Engineer: The target is the protein component of ribonuclease P, the enzyme that trims transfer RNA precursors, from a Planctomycetota bacterium. The binder is a nanobody, and both chains are numbered sequentially.

Target: MQPSPTDLRFPLARHRLNGAGFQRAYRHGRRARGSSFTVVVHPNGLKVRRMGLSVGKRCWKSAVRRNRVRRVFREAFRLVQAQLPQGIDVVLIASTPRLEPDLHLIQSDLNKLGWKAWRRYHEAHPELGSSETDG

Starting nanobody: QVQLQESGGGVVGPGGSLRLACAFSGRTSSIFVMAWFRQTPGEERDFVAAISIKGGYTSYGDFVEGRFTITRDNAKNTVNLQMNFLKPEDTADYYCAAQDVNSSYASYDYWGQGTQVTVSS

The predicted pose of the binder on its target:
């Protein structure tokens, strides 16, 4: 697939989580489990959000189906990432074969789970929060 | 279940400032994120800013370019949007929105009625 000129304004390489970042988020991040997938977040010290995917054969025996799930997750991230906290690494873990790859529903869940996981990270690391004390 | 009421809209000249407020009430215990969106007739809603109720973490739409600041006052159950250096392009209806983590149908579950901001020369 050849990118259009507008596709080049979202450089996927800068938003792709490398192996070290994936392992750091997986080991030290905080997670929020949804009905169909789990979101893990960890701060990255950058100005961009980055995403990693875990779509395993345990839940999805067909490679075609796994690739469809990955494509929908990548598009959901592209559409939602500006609404998430700045400078986080996000790992999406597909955890149920009942996951329906509906882009709209995955967008809303990614948004909600991303903020919930980040809240949990803040709760575990209270020195990272804003200058205001939570009430 | 949750009620949102915007205030603070109005008419201002280019370069001016306005401060929008959103009061939220009702069953607010599952509300984690409050946000502002804006919309002009015939256009899709644009994301303006979001803030987490706990921790005060923020996110801004690209067009904001540092001109707007979202803040929260948890004691008053309000979220504010300070808008500075306003441009005619900022003319829109501004909507407050709240995210309920227990729903999966939309990214934001509750919306206010909107408050009009007009930037005119």
């Amino acid at each position: 697939m050849q990118p259009s000129p507008t596709d080049l304004r979202f450089p996927l390489a800068r938003h792709r989580l490398n192996g070290a970042g994936f392992q750091r988020a997986y080991r030290h991040g905080r997670r929020a489990r949804g009905s169909s997938f789990t979101v893990v977040v960890h701060p990255n010290g950058l100005k961009v959000r980055r995403m990693g995917l875990s779509v395993g054969k345990r839940c999805w025996k067909s490679a075609v189906r796994r690739n469809r799930v990955r494509r929908v997750f990548r598009e959901a991230f592209r559409l939602v990432q500006a609404q998430l906290p700045q400078g986080i690494d996000v790992v999406l873990i597909a955890s149920t074969p009942r996951l329906e790859p509906d882009l709209h529903l995955i967008q809303s869940d990614l948004n909600k789970l991303g903020w919930k996981a980040w809240r949990r990270y803040h709760e575990a690391h209270p020195e990272l929060g804003s200058s205001e004390t939570d009430g | 279940q949750v009620q949102l009421q915007e205030s603070g809209g109005g008419v201002v000249g280019p370069g001016g400032s306005l401060r929008l407020a959103c009061a939220f009430s009702g069953r607010t215990s599952s509300i984690f994120v409050m946000a502002w969106f804006r919309q002009t007739p015939g256009e899709e809603r644009d994301f303006v800013a979001a803030i987490s109720i706990k921790g005060g973490y923020t996110s801004y739409g690209d067009f904001v370019e540092g001109r707007f600041t979202i803040t929260r006052d948890n004691a008053k159950n309000t979220v504010n949007l300070q808008m500075n250096f306003l441009k005619p392009e900022d003319t829109a209806d501004y909507y407050c929105a709240a995210q309920d983590v227990n729903s999966s149908y939309a990214s934001y579950d509750y919306w206010g009625q909107g408050t009009q901001v007009t930037v005119s020369s």

Where is the site?

Analyst: It lies mainly along a target helix bearing Asn111, Lys112, Trp115, Lys116, Trp118, Arg119 and His122, with Gln83 nearby. All structures and binding changes here are predictions, not measurements.

Engineer: The first candidate is Tyr105→Phe, in the nanobody's CDR3. What happens?

Analyst: The modelled interface deteriorates sharply, with no reliable pose. The tyrosine only grazes target Ser108, so its contacts don't explain why losing a hydroxyl matters. The starting design remains our template.

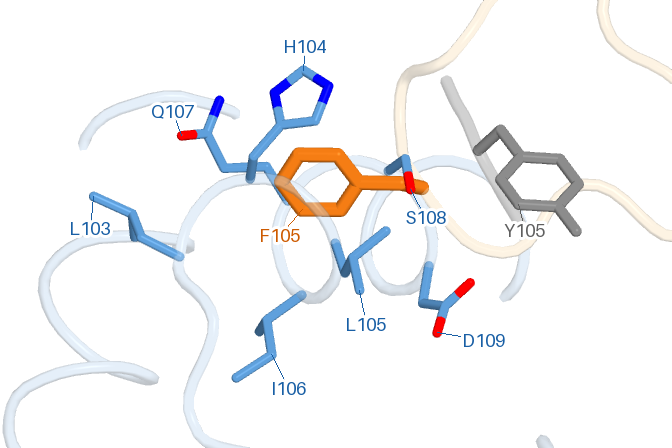
Tyr105→Phe overlaid on the template's pose near target Ser108 and Asp109, with the old side chain gray, the new one orange and target residues blue. Throughout, dashed lines are the polar contacts of just the one model drawn; the text follows the consensus of the predictions, so the two can differ.

Engineer: What about Lys54→Ser, in CDR2?

Analyst: This candidate is predicted to bind more tightly and becomes the template. The lysine brushes target Arg119, His122 and Glu123, the serine only His122. Meanwhile, binder Val101 gains packing and a backbone hydrogen bond with target Lys116. Removing a long, positive side chain from beside Arg119 may let the nanobody settle better.

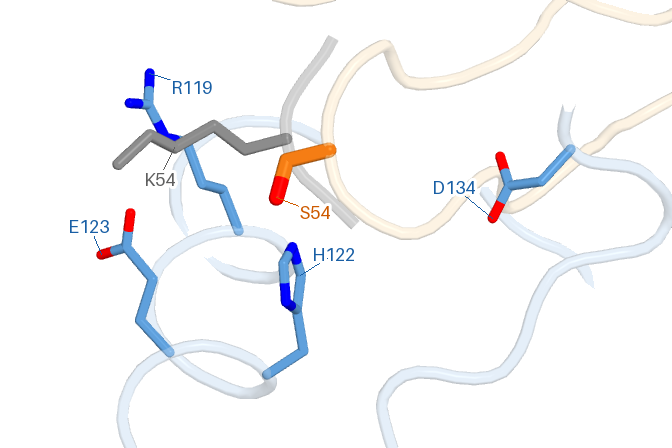
Lys54→Ser with target Arg119, His122 and Glu123.

Engineer: And Phe32→Asn, in CDR1?

Analyst: Predicted binding is much weaker, so the template stays. The phenylalanine rests against target Lys112, Trp115 and Lys116, whereas the asparagine candidate has no dependable pose. A small polar amide is probably a poor partner for an indole ring and the hydrocarbon stems of lysines.

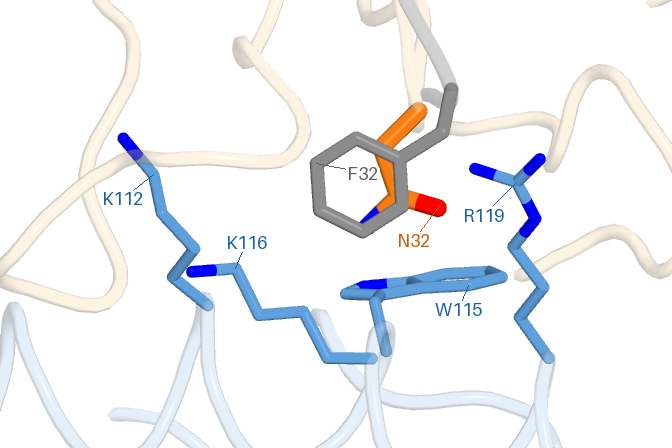
Phe32→Asn overlaid on the template's pose, with target Lys112, Trp115 and Lys116.

Engineer: How does Val101→Asp fare in CDR3?

Analyst: The modelled interface improves, and the mutation is carried forward. Aspartate keeps the backbone hydrogen bond to target Lys116 and replaces valine's packing with salt bridges to Lys116 and Arg119. Binder Ser107 also gains a hydrogen bond to target Asn111. This charged patch seems to suit a polar side chain better than a greasy one.

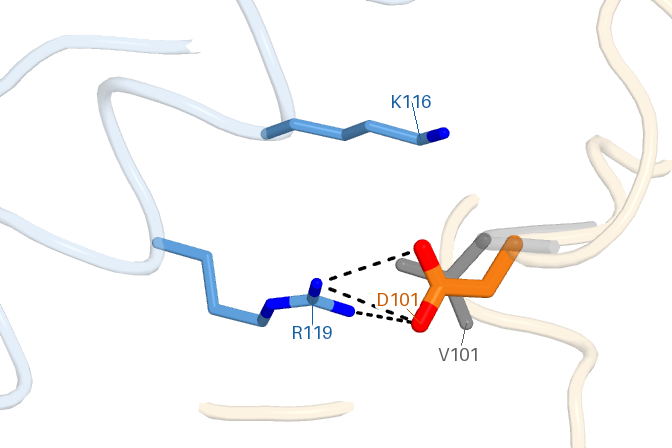
Val101→Asp with target Lys116 and Arg119.

Engineer: What does Ser103→Gly do in the same loop?

Analyst: Predicted binding hardly changes, and the template keeps serine. Its backbone hydrogen bond to target Lys112 fades to a light touch with glycine, and binder Gln99 loses its bond to target Asn111. Binder Tyr57 gains one to the backbone of target Leu128, perhaps compensating.

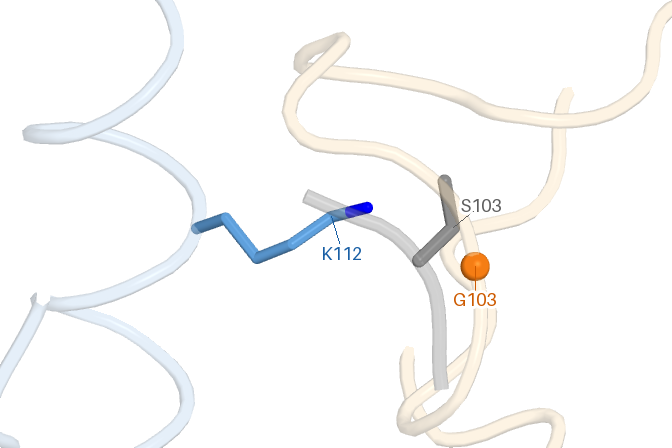
Ser103→Gly with target Lys112.

Engineer: Suppose Phe32→Met in CDR1 comes with Tyr108→Val and Asp109→Glu in CDR3?

Analyst: The modelled interface deteriorates badly, and none is kept. No trustworthy pose emerges. In the template, binder Phe32 packs against the helix, binder Tyr108 skims target Gln83 and Asn111, and binder Asp109 forms a salt bridge with target Lys112. Losing either ring or lengthening the acid could be responsible.

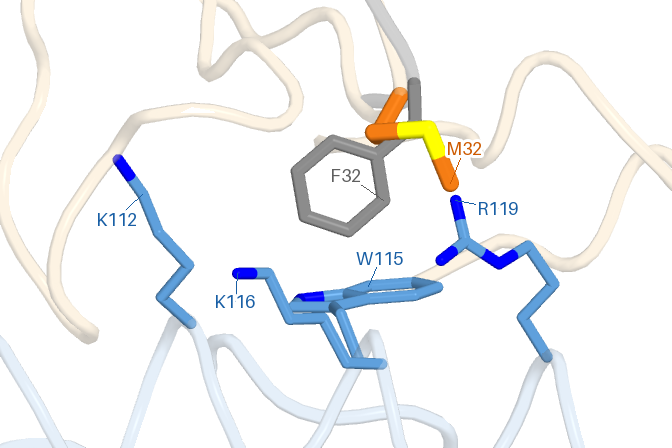
Phe32→Met overlaid on the template's pose, with target Lys112, Trp115 and Lys116.

Engineer: What of Phe32→Leu, Ser54→Thr and Ser104→Met, one in each CDR?

Analyst: Together they leave predicted binding about level, so the template stands. Leucine still packs against target Trp115 and Lys116, trading Lys112 for Arg119. Threonine lacks the backbone hydrogen bond that binder Ser54 makes to target His122 in this template. Methionine turns light contact into packing against target Asp109, Lys112 and Leu113. Gains may mask losses, but position 32 apparently can do without an aromatic ring.

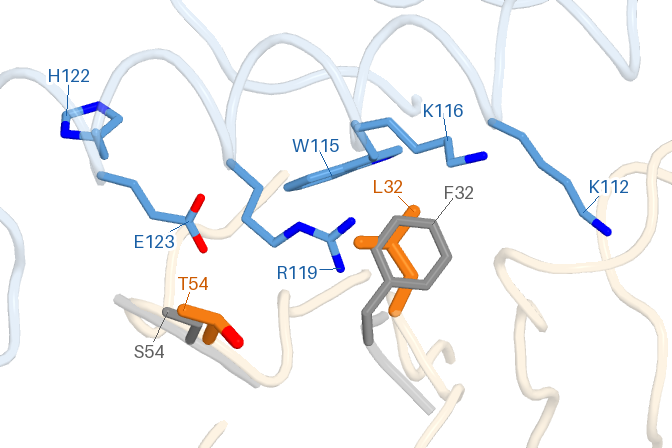
Phe32→Leu and Ser54→Thr with target Trp115, Lys116, Arg119 and His122.

Engineer: And Val33→Tyr, in CDR1?

Analyst: This one is predicted to bind far more weakly and is dropped. Valine sits against target Trp115, while tyrosine yields no convincing pose. The space there is probably too tight for a large ring.

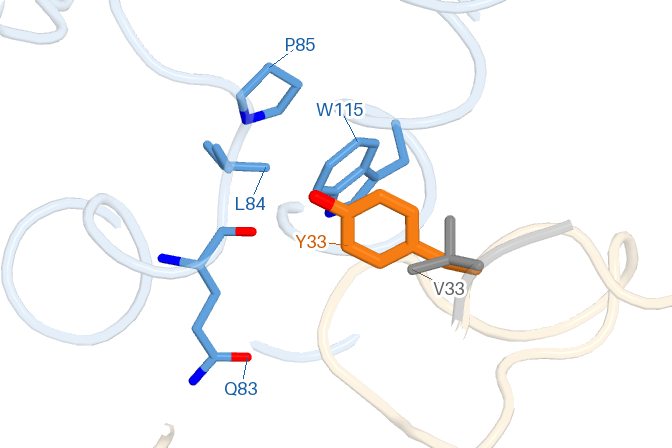
Val33→Tyr overlaid on the template's pose, with target Pro85 and Trp115.

Engineer: How do Gln99→Met, Tyr105→Arg and Ala106→Gly work together in CDR3?

Analyst: The modelled interface improves, and all three enter the template. Methionine gives up glutamine's hydrogen bond to target Asn111 but packs against Asn111, Lys112 and Trp115. Arginine forms a salt bridge with target Asp109, where tyrosine has no steady contact. The backbone hydrogen bond at binder position 106 moves from target Lys112 to that same aspartate. Binder Phe32 also reaches target Arg119, and binder Ser103 gains a hydrogen bond to target Lys112. Added packing and charge pairing are plausible reasons, but no single mutation can be credited.

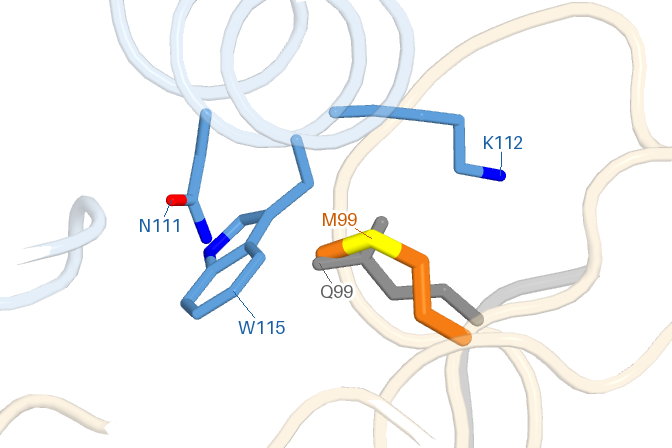
Gln99→Met with target Asn111, Lys112 and Trp115.

Engineer: What happens with Asp101→Ser?

Analyst: Predicted binding holds steady, and aspartate stays. Serine loses the salt bridge to target Arg119 but retains the backbone hydrogen bond to Lys116, while binder Arg105 gains one to target Lys112. So the advantage over valine may owe more to polarity than to charge.

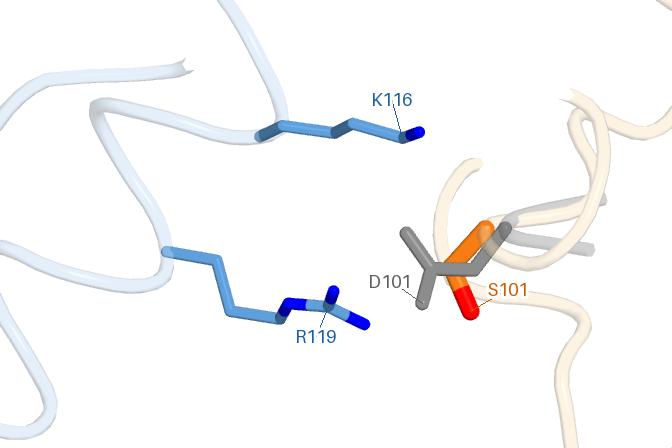
Asp101→Ser with target Lys116 and Arg119.

Engineer: And Gly106→Arg?

Analyst: The modelled interface neither improves nor deteriorates appreciably, so glycine remains. The backbone hydrogen bond switches from target Asp109 to Lys112. Binder Ser104 takes over from Ser103 in bonding to that lysine, and binder Arg105 packs against target Leu105. The loop seems able to rearrange its contacts around a larger residue.

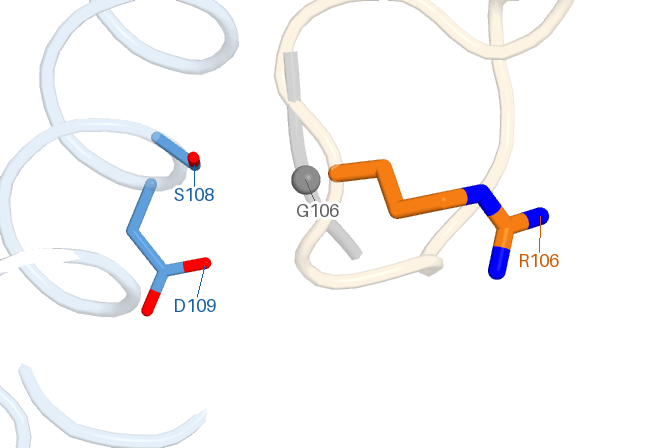
Gly106→Arg with target Ser108 and Asp109.

Engineer: Does Asp101→Glu change anything?

Analyst: Predicted binding is essentially the same, and so the template is unchanged. Glutamate preserves the backbone hydrogen bond to target Lys116 and the salt bridge to Arg119. Its longer chain adds packing against that arginine, without evident benefit.

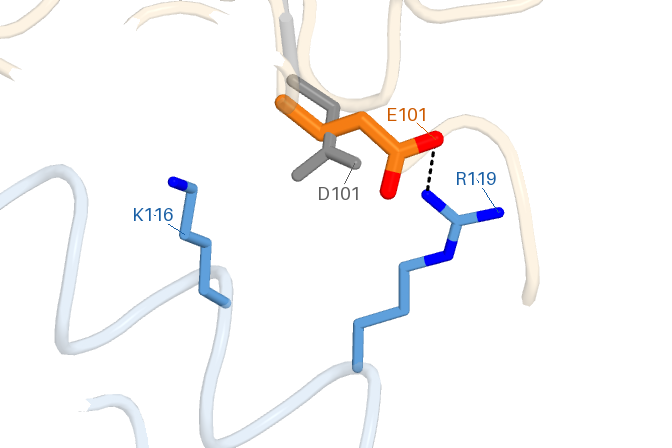
Asp101→Glu with target Lys116 and Arg119.

Engineer: What about Ile51→His and Ser59→Asn in CDR2, with Tyr108→Phe in CDR3?

Analyst: The candidate is predicted to bind more weakly and is set aside. Binder Ser59 packs against target Gln83 and hydrogen-bonds to its backbone, while asparagine bonds to the backbones of Ala82, Gln83 and Leu84. Position 51 has no steady target contact either way, and binder position 108 still only grazes target Gln83 and Asn111. These contacts don't explain the decline. Histidine might disturb the nanobody's own packing, but its effect isn't isolated.

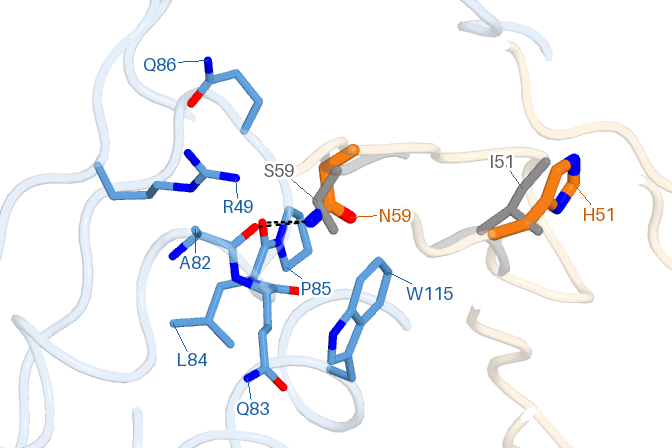
Ser59→Asn and Ile51→His with target Ala82, Gln83 and Leu84.

Engineer: And Ser59→Tyr alone?

Analyst: The modelled interface deteriorates greatly, so serine stays. Tyrosine abandons target Gln83 to pack against Pro85, Trp115 and Trp118, hydrogen-bonding to the last. Despite some new packing elsewhere, binder Ser52 loses its contact with target Trp115, and binder Tyr57 its contact with Trp118. The bulky ring appears to displace its neighbours.

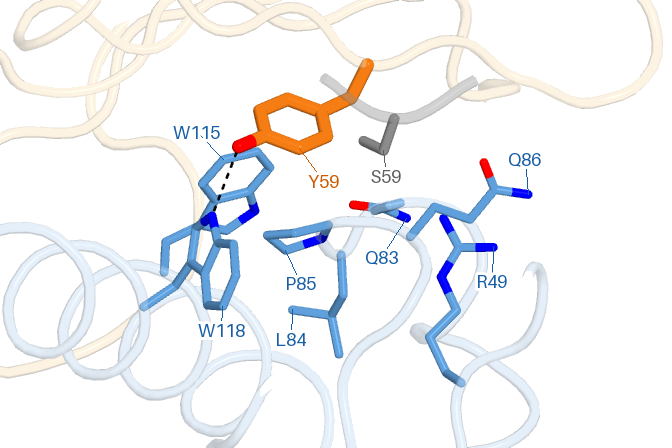
Ser59→Tyr with target Gln83, Pro85, Trp115 and Trp118.

Engineer: How does Arg105→Lys compare?

Analyst: It makes little difference to predicted binding, and arginine is retained. The salt bridge to target Asp109 gives way to a backbone hydrogen bond with target Lys112, which suggests that this particular bridge is dispensable.

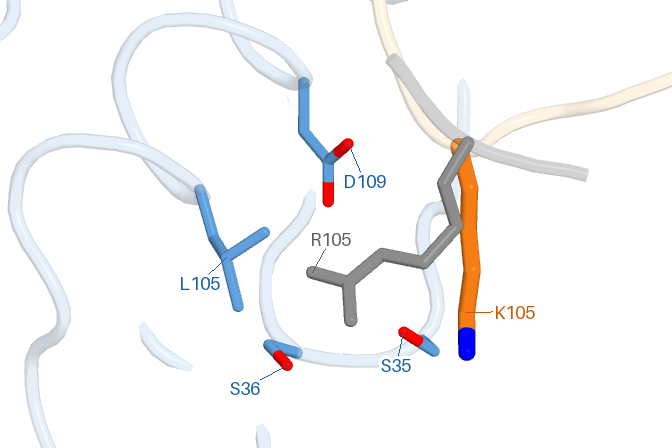
Arg105→Lys with target Leu105 and Asp109.

Engineer: And Tyr57→His, in CDR2?

Analyst: Predicted binding is about equal, so the template keeps tyrosine. Both rings pack against target Trp118 and His122, and histidine adds a hydrogen bond to Trp118. Either flat side chain seems to cover this surface adequately.

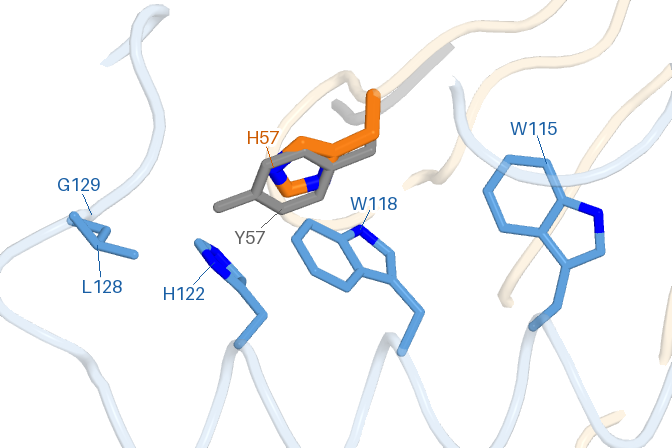
Tyr57→His with target Trp118 and His122.

Engineer: Which design comes out best overall?

Analyst: The one carrying Lys54→Ser, Gln99→Met, Val101→Asp, Tyr105→Arg and Ala106→Gly. It is predicted to bind much more tightly than the starting nanobody, with a confidently modelled interface.

Its sequence is: QVQLQESGGGVVGPGGSLRLACAFSGRTSSIFVMAWFRQTPGEERDFVAAISISGGYTSYGDFVEGRFTITRDNAKNTVNLQMNFLKPEDTADYYCAAMDDNSSRGSYDYWGQGTQVTVSS

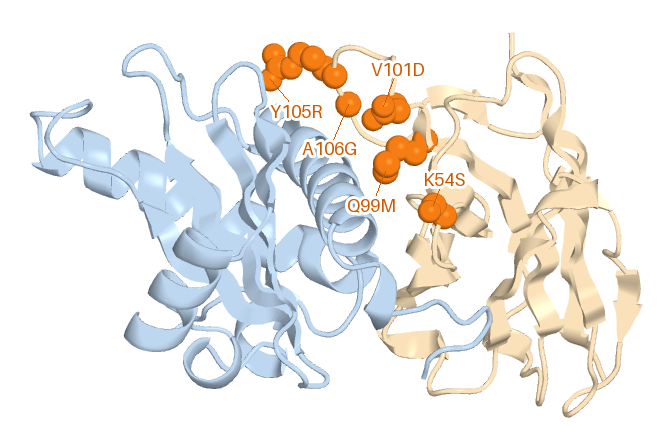
The whole final complex, with the target pale blue, the binder pale orange and side chains that differ from the start as orange spheres.

Engineer: So what does this target want from a binder?

Analyst: The predictions favor hydrophobic cover around target Trp115: phenylalanine, or possibly leucine, at binder position 32, a compact valine at 33 and, as part of a joint change, methionine at 99. They also favor a ring at binder position 57 against target Trp118 and His122, with small serines at 54 and 59, near target His122 and Gln83 respectively.

Along the helix's charged edge, the models favor a polar residue at binder position 101, where aspartate, glutamate and serine do comparably. Target Lys112 is held by CDR3 hydrogen bonds and a salt bridge from binder Asp109. Arginine and lysine serve about equally at binder position 105, and position 106 accepts glycine or arginine.

The predictions argue against asparagine at binder position 32, tyrosine at 33 or 59, lysine at 54 and phenylalanine at 105. Extra contacts are a poor bargain when a bulky side chain costs its neighbours their hold on the target's tryptophans.